Mutating a nanobody against a peptidylprolyl isomerase

The target is a peptidylprolyl isomerase from Betaproteobacteria: MKIDDDALVSIDVSMSDAQDNLLEKTDAPLTYLHGHGDIFSRIEEELRGKEAGAQVRVQLEPEEAFGDYDPELITLVAVDDLGEGVAVGMKVDGASVGASEGVHTVTDIAEGMAVLDGNHPLAGSALRFEVTVIEVRAATDEEIEAADAVALPDFVRVVEPISRTLH

The starting nanobody, numbered sequentially and not by an antibody scheme, is: QVQLVQSGGGLVQAGGSLRLSCAASVRLGADYAIGWYRQAPGKQRELVADIPGLFIKRYADSGKGRFTISRDNAKNTVYLQMNRLKPEDTAVYYCHALNLRRPRESAWGQGTQVTVSS

Structure prediction before any mutation:
């Protein structure tokens, strides 16, 4: 079976940096539903039309993977504002300490100041993927319907939401 | 704008287990970094575990070997399985989703109390 939209595809993936240093690989095949954004869109494009046993190598630029590096997500805060036990590698909620929203990592500590970085750890990285197609099957109608369904908590629709209308 | 609604949690004896769930209003695929955080009284909100994108899972040292993060894209749900709970795991747990394509847009779940009795 050739990979197309609504195929359930099992793949082995290895991810390396631009110097071919291995960063991560699957321990067991990853299964995804093709055409639904489960994996990076560039990898979906390269897999379309492939069959079980196919191997694909692709390099993704940062904007195709974990995003561009944004230097505006760097913030300096006083170490005293972070509490006790501050160390490089510590993760904090940026909003709690006057930085932007989202998780920030302490990347440096000097002269009573800490550098907080709100970027994803792999932002700004070009990444190399090796993908092997293990299995391809058609998804059942139930599997497709479950993938299109959005869980809508009972309380979320209290006020006629215009921009978040769900199926 | 992603909405995240949490369930699970509650009171459990030390050594017990809980599974936290976080349901999303949109399909959470490769464009989202998703994680679990916790905040104990008087402390900063700290990472517990995340899935920063495609398939990589990361765990804070405090829960490594005891906690498991997982994602079910078909159900638009992220889970945190917590085993061998300790009193120091007592906190409010939050799920978080970061849009990798719009990195200034993120969402927090409403929070779920986990209390581990000694």
């Amino acid at each position: 079976m050739k990979i197309d939209d609504d195929a359930l595809v099992s793949i082995d993936v290895s991810m390396s940096d631009a110097q071919d240093n291995l960063l991560e690989k699957t321990d067991a095949p990853l299964t995804y539903l093709h055409g639904h954004g489960d994996i990076f869109s560039r990898i979906e494009e390269e897999l379309r039309g492939k069959e079980a046993g196919a191997q694909v190598r692709v390099q993704l630029e940062p904007e195709e993977a974990f995003g561009d590096y944004d230097p505006e997500l760097i913030t300096l805060v006083a170490v005293d504002d972070l509490g006790e036990g501050v160390a490089v590698g510590m993760k904090v909620d940026g909003a709690s300490v006057g930085a932007s929203e989202g998780v920030h990592t302490v990347t440096d500590i000097a002269e009573g100041m800490a550098v907080l970085d709100g970027n994803h750890p792999l932002a700004g990285s070009a990444l190399r993927f090796e993908v092997t197609v293990i299995e391809v099957r058609a998804a059942t109608d139930e599997e497709i319907e479950a993938a299109d369904a959005v869980a809508l908590p009972d309380f979320v629709r209290v006020v006629e939401p215009i921009s978040r209308t769900l199926h | 704008q992603v909405q995240l609604v949490q369930s699970g949690g509650g009171l459990v004896q030390a050594g017990g287990s809980l599974r936290l769930s976080c349901a999303a209003s949109v399909r959470l695929g490769a464009d989202y970094a998703i994680g679990w955080y916790r905040q104990a009284p008087g402390k900063q909100r700290e990472l517990v575990a995340d899935i920063p994108g495609l398939f990589i899972k990361r765990y804070a040292d405090s829960g490594k070997g005891r906690f498991t993060i997982s994602r079910d894209n078909a159900k638009n749900t992220v889970y945190l399985q917590m085993n061998r709970l300790k009193p120091e795991d007592t906190a409010v747990y939050y799920c978080h989703a970061l849009n990798l394509r719009r990195p200034r847009e993120s969402a927090w779940g409403q929070g779920t109390q986990v209390t581990v009795s000694s």

All structures and binding effects described here are computed predictions, and none is a laboratory measurement.

Step 1. The mutation R101→Y in the binder's CDR3 makes the modelled interaction much weaker. The arginine hydrogen-bonds to the backbone of target E63 and A65, whereas the tyrosine variant cannot be placed reliably on the target. A long, flexible side chain with several hydrogen-bond donors probably suits these backbone carbonyls better than a rigid ring does. The starting design remains the running best.

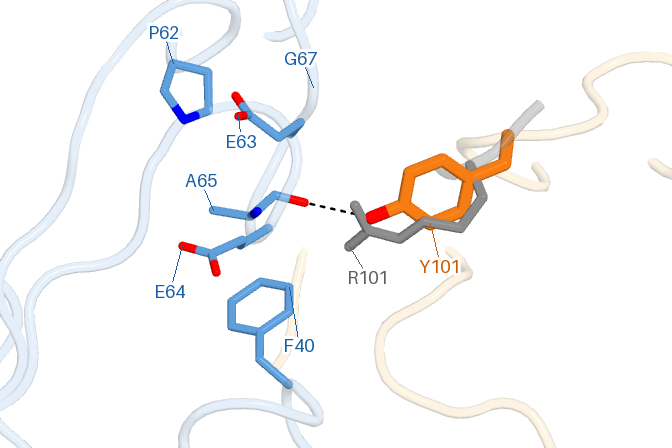
R101→Y near target E63, E64 and A65, with the old side chain in gray, the new one in orange and target residues in blue. Only one of the repeated predictions is pictured each time, with dashes for its possible hydrogen bonds; the description keeps to bonds found in a majority of the models.

Step 2. R27→I and A33→R, both in CDR1, are together predicted to be very harmful. Binder R27 forms a salt bridge with target D38, rests against H36 and A147, and hydrogen-bonds to the A147 backbone, while binder A33 has no lasting contact. The variant has no dependable binding position. Losing arginine's charge and donors is a plausible cause, but added bulk at position 33 may also matter. Neither mutation is kept.

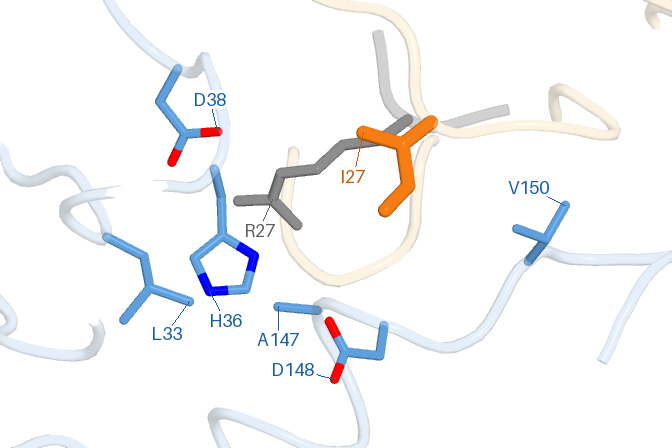
R27→I, overlaid on the earlier pose, near target L33, H36, D38 and A147.

Step 3. With F55→D in CDR2 and L100→R in CDR3, the modelled interaction gets far weaker. Binder F55 lies against target V13, E24, K25 and T26, while binder L100 has no consistent partner. No convincing complex emerges for the variant. Aspartate removes a broad nonpolar surface and brings negative charge near target E24, which makes it the likelier culprit, though this step cannot separate the two. Both are dropped.

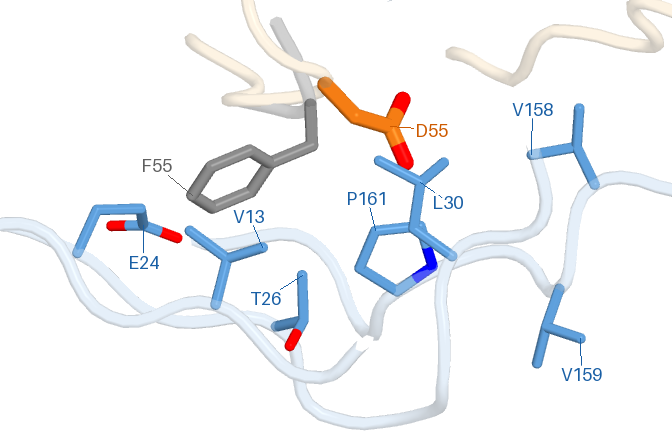
F55→D with target V13, E24, T26 and L30.

Step 4. Pairing I56→A in CDR2 with P103→R in CDR3 is predicted to be helpful. Position 56 gives up its contact with target M15 and hydrogen-bonds through its backbone to target E24. Where proline had no stable contact, R103 lies against target L73 and hydrogen-bonds to the G118 backbone, a good use of arginine's reach. The binder also shifts, and its framework residues Q44 and R45 gain hydrogen bonds to target S96. Either mutation could be responsible at this point, and the pair becomes the running best.

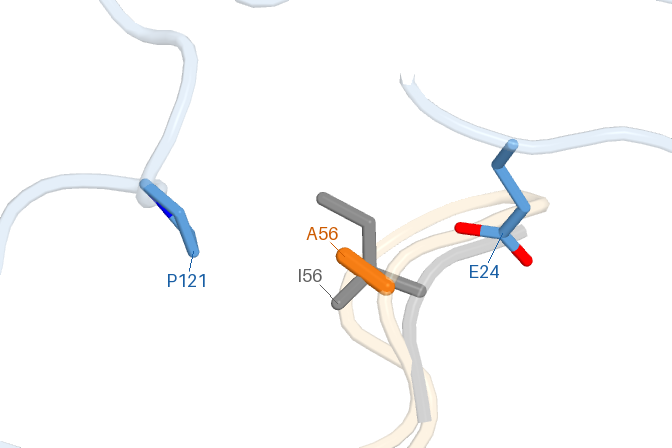
I56→A near target E24 and P121, with the earlier binder overlaid on the new pose.

Step 5. L54→Y in CDR2 and L100→Y in CDR3 leave the modelled interaction essentially unchanged. Y54 keeps the contact with target I39 and adds F40. Y100 settles against target F66 and H120, where leucine only grazed H120. As the binder moves, however, its A56 loses the hydrogen bond to target E24. The rings seem to fit without bringing a net benefit, so the step 4 design stays.

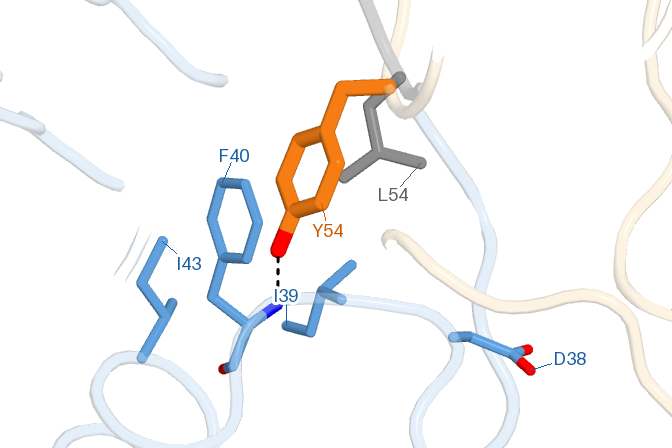
L54→Y beside target D38, I39, F40 and I43.

Step 6. G29→R in CDR1 is predicted to be harmful. Glycine only brushes target G37 and D38, and arginine makes fuller contact with G37. Next door, binder A30 switches its backbone hydrogen bond from target D38 to G37, and the framework bonds to target S96 disappear. A large side chain may disturb how this loop sits against the target backbone. G29 is retained.

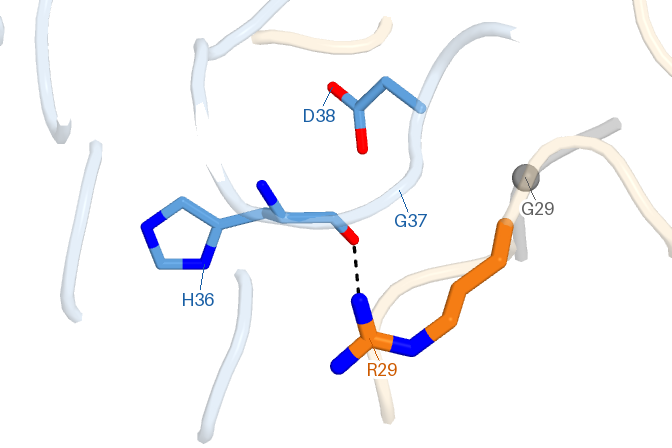
G29→R next to target H36, G37 and D38.

Step 7. Combining R27→Y in CDR1 with L54→E in CDR2 weakens the modelled interaction sharply. In the running best, R27 pairs with target D38 and touches L33, H36 and A147, while L54 leans on target I39. The variant's placement is too uncertain to assign contacts. One mutation removes a salt bridge and the other puts a charge against a hydrophobic residue, so either could explain the loss. Both are discarded.

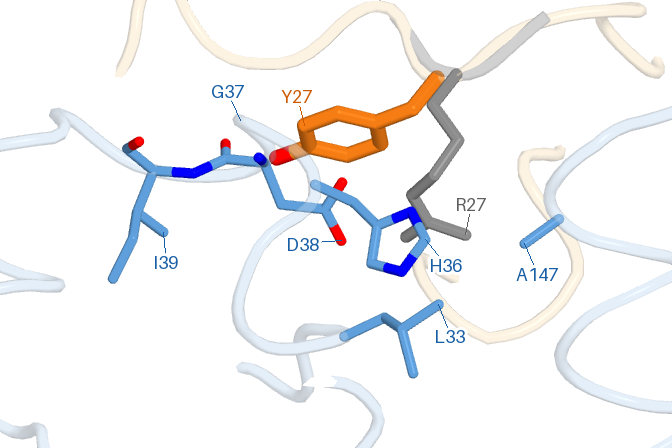
R27→Y, overlaid on the earlier pose, near target L33, H36, D38 and A147.

Step 8. The charge reversal R58→E in CDR2 is predicted to be harmless, with no real gain. Arginine touches target K91 and V103. Glutamate keeps the K91 contact and forms a salt bridge there, but leaves V103, and binder A56 loses its bond to target E24. These changes may cancel out, particularly as a salt bridge must repay the cost of stripping water from both charges. The running best keeps R58.

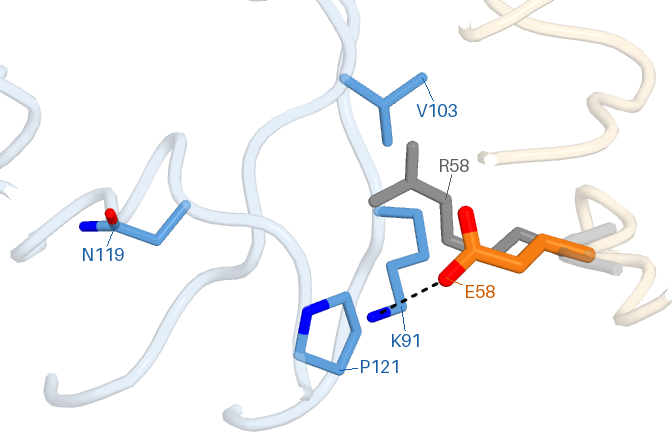
R58→E with target K91, V103, N119 and P121.

Step 9. F55→D, now on its own, makes the modelled interaction far weaker. In the running best the ring sits against target V13, M15 and E24, and without it no reliable complex is predicted. Aspartate alone is therefore enough to cause a loss like that in step 3. This partly hydrophobic, partly acidic patch appears to be a poor home for a small carboxylate. F55 stays.

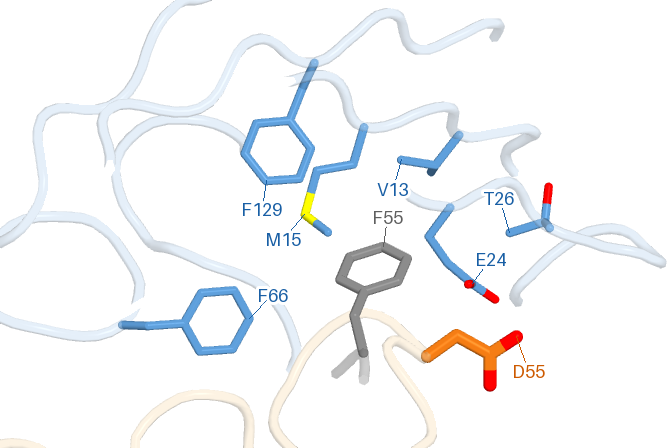
F55→D among target V13, M15, E24, T26, F66 and F129.

Step 10. R103→W in CDR3 is predicted to be very harmful. Arginine's contact with target L73 and its hydrogen bond to the G118 backbone both vanish, and tryptophan finds no lasting partner. The binder shifts and loses its framework bonds to target S96. Size alone does not seem to serve here, and the site probably needs a flexible chain with a polar tip. R103 is kept.

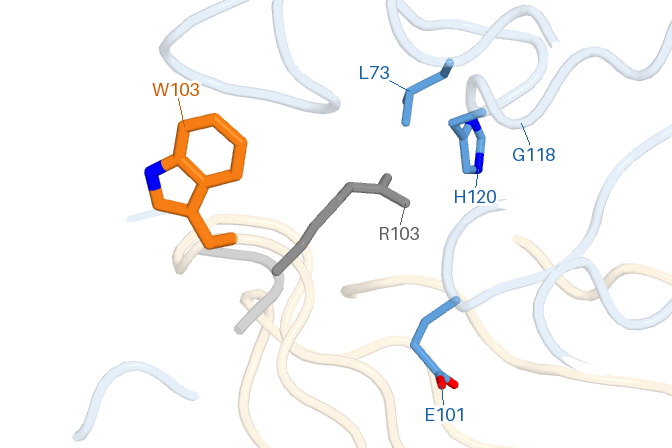
R103→W near target L73, E101, G118 and H120.

Step 11. After D50→S in CDR2, the modelled interaction gets much weaker. Aspartate touches target V103, while serine has no persistent contact. The binder moves, losing the salt bridge from its R45 to target D93 and the hydrogen bonds to target S96. The V103 contact hardly explains so large an effect, and D50 may instead help hold the binder's own surface in shape. The mutation is dropped.

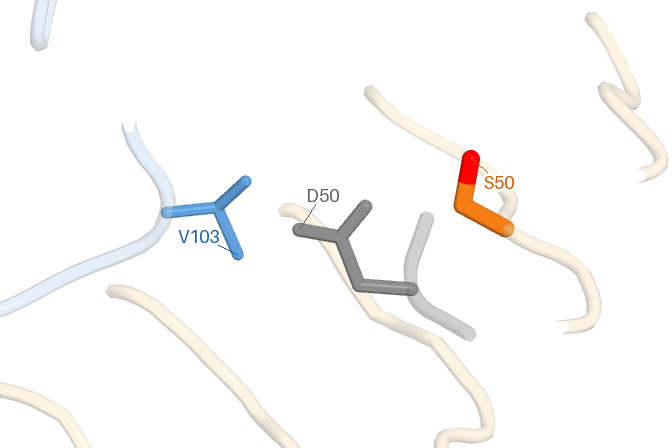
D50→S beside target V103.

Step 12. The neighboring CDR2 mutations F55→Y and A56→P are predicted to be strongly harmful. Y55 still touches target M15 but trades V13 and E24 for H120 and L122. P56 rests on target E24 without alanine's backbone hydrogen bond, and the binder shifts. Proline has no backbone NH and restricts loop shape, while tyrosine adds a hydroxyl that needs a partner, so either could displace the loop. Neither is carried forward.

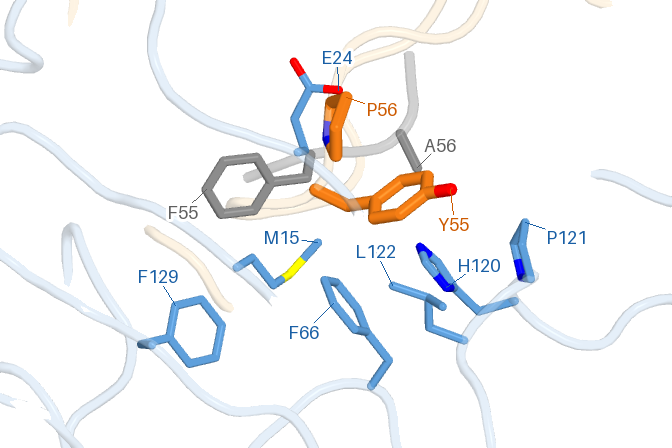
F55→Y and A56→P with target M15, E24, H120 and L122.

Step 13. A56→I restores the starting residue in CDR2, and the modelled interaction gets stronger. The backbone bond to target E24 gives way to contacts with target M15 and F66, nonpolar partners that plausibly suit a branched hydrocarbon. In the adjusted pose, binder L54 also reaches target F40 and F129. This design becomes the running best. It differs from the start only by P103→R, so that mutation can now be credited with a predicted benefit of its own.

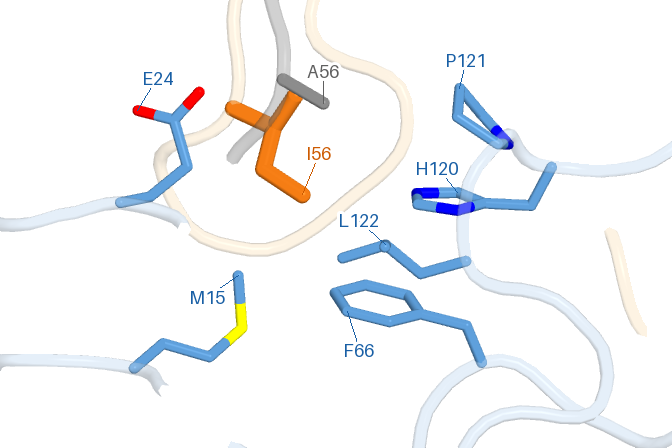
A56→I near target M15, E24, F66 and L122.

Step 14. F55→D in CDR2 together with E105→D in CDR3 makes the modelled interaction much weaker. The ring's contacts with target V13, E24, K25 and T26 are replaced by aspartate touching target L30, and the binder is repositioned. Position 105 has no regular contact with either side chain. Given step 9, F55→D is the probable cause. The step 13 design stands.

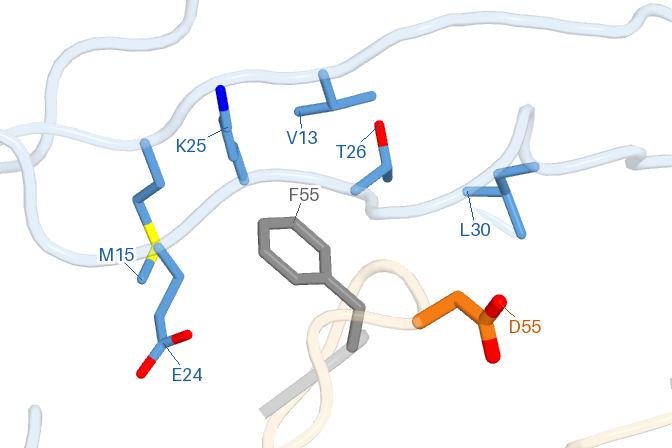
F55→D with target V13, E24, K25, T26 and L30.

Step 15. In CDR3, L100→M and E105→D are predicted to be harmless but no improvement. Methionine lies more fully against target H120 than leucine does, while binder P52 loses its backbone hydrogen bond to that same histidine, perhaps an even trade. D105 does not engage the target. As in step 5, position 100 seems to tolerate another large, uncharged side chain. The running best is unchanged.

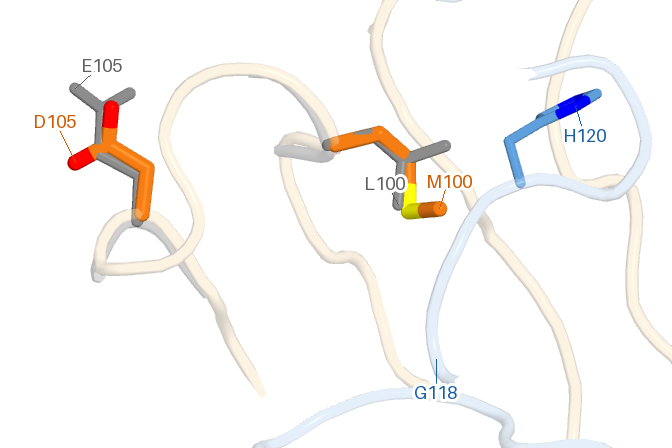
L100→M and E105→D with target G118 and H120.

Step 16. With A33→I in CDR1 and E105→D in CDR3, the modelled interaction gets weaker. Neither original residue holds a contact with the target. I33 only skims target H120, and D105 stays unengaged. Elsewhere, binder L100 and R103 gain contacts while binder Q44 loses its bond to target S96, so the contacts give no clear explanation. Since E105→D was tolerated in step 15, crowding by isoleucine is the likelier cause. Both mutations are dropped.

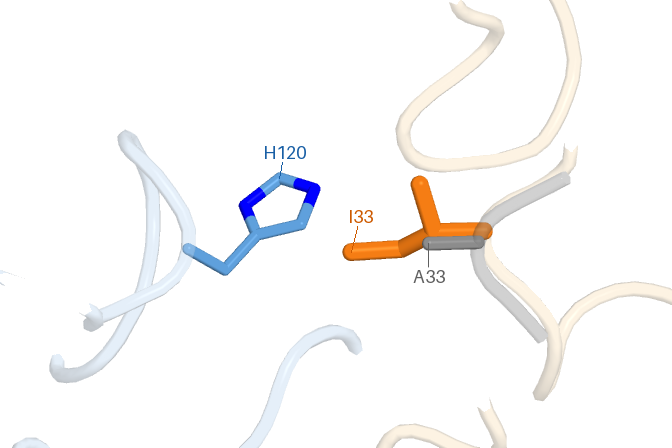
A33→I beside target H120.

Step 17. D31→F in CDR1 and P52→A in CDR2 are predicted to be helpful. D31 had no steady partner, whereas F31 lies against target F40. Position 52 leaves target H120, giving up a backbone hydrogen bond, and touches target F66 instead. The binder resettles, with its Y37 bonding to the backbone of target V103 and its Q44 moving from target S96 to D81. Aromatic packing and a less constrained CDR2 could both contribute, and neither is tested alone. The pair joins the running best.

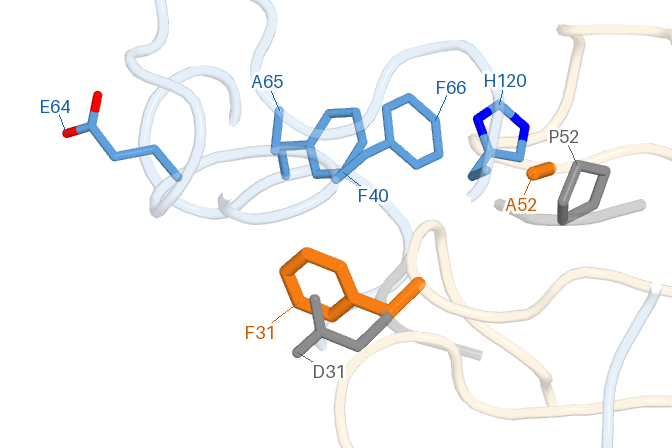
D31→F and P52→A with target F40, F66 and H120.

Step 18. R101→S and S106→I, both in CDR3, weaken the modelled interaction. Binder R101 hydrogen-bonds to the backbone of target E63, and binder S106 to target E101. Neither replacement keeps a contact, and as the pose shifts, binder H96 also loses its hold on target E101. Serine is probably too short at position 101, and isoleucine has no hydroxyl to offer at 106, though their shares of the loss are unknown. Neither is kept.

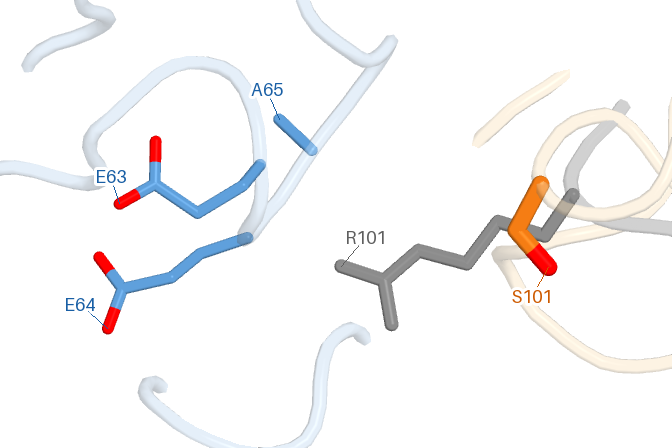
R101→S near target E63, E64 and A65.

The best design overall is the one from step 17. It carries D31→F, P52→A and P103→R, and its modelled interaction is far stronger than that of the start, with a confidently predicted interface.

Its sequence is: QVQLVQSGGGLVQAGGSLRLSCAASVRLGAFYAIGWYRQAPGKQRELVADIAGLFIKRYADSGKGRFTISRDNAKNTVYLQMNRLKPEDTAVYYCHALNLRRRRESAWGQGTQVTVSS

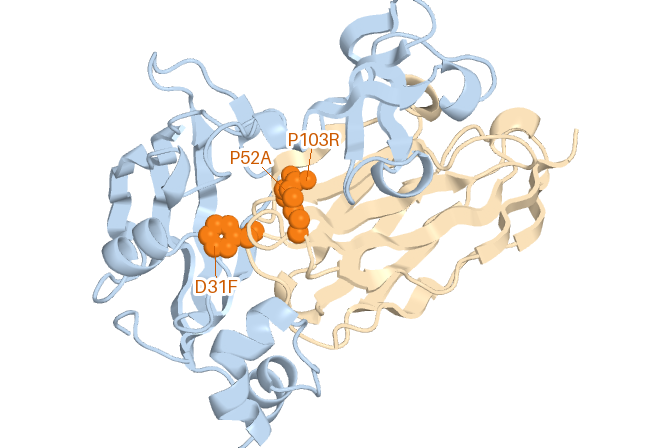
The whole final complex, with the target in pale blue, the binder in pale orange and the side chains that differ from the start as orange spheres.

Against this target, the predictions favor a hydrophobic CDR2 tip. Phenylalanine at binder position 55 covers target V13, M15 and E24 through T26, and isoleucine at 56 does better than alanine beside target M15 and F66. Binder F31 and A52, which meet target F40 and F66 respectively, are favored as a pair.

Around these nonpolar contacts, the predictions favor long hydrogen-bond donors. Binder R101 and R103 reach the target backbone at E63 and G118, and the aromatic replacement tried at each is very harmful in the models. Binder R27 pairs with target D38 and binder S106 bonds to target E101, although each was changed only alongside another mutation. The binder's framework also takes part, with Y37, R45, L47 and W108 lying along target K91, D93 and V103, but no step tests these positions.

The predictions argue against aspartate at binder position 55, serine in place of D50, arginine in place of G29, the combination of Y55 and P56, and probably bulk at 33. Positions 58 and 100 look more permissive, yet the variants that add a salt bridge or extra packing there bring no predicted gain. They favor a new contact only when it outweighs what is lost elsewhere in the interface.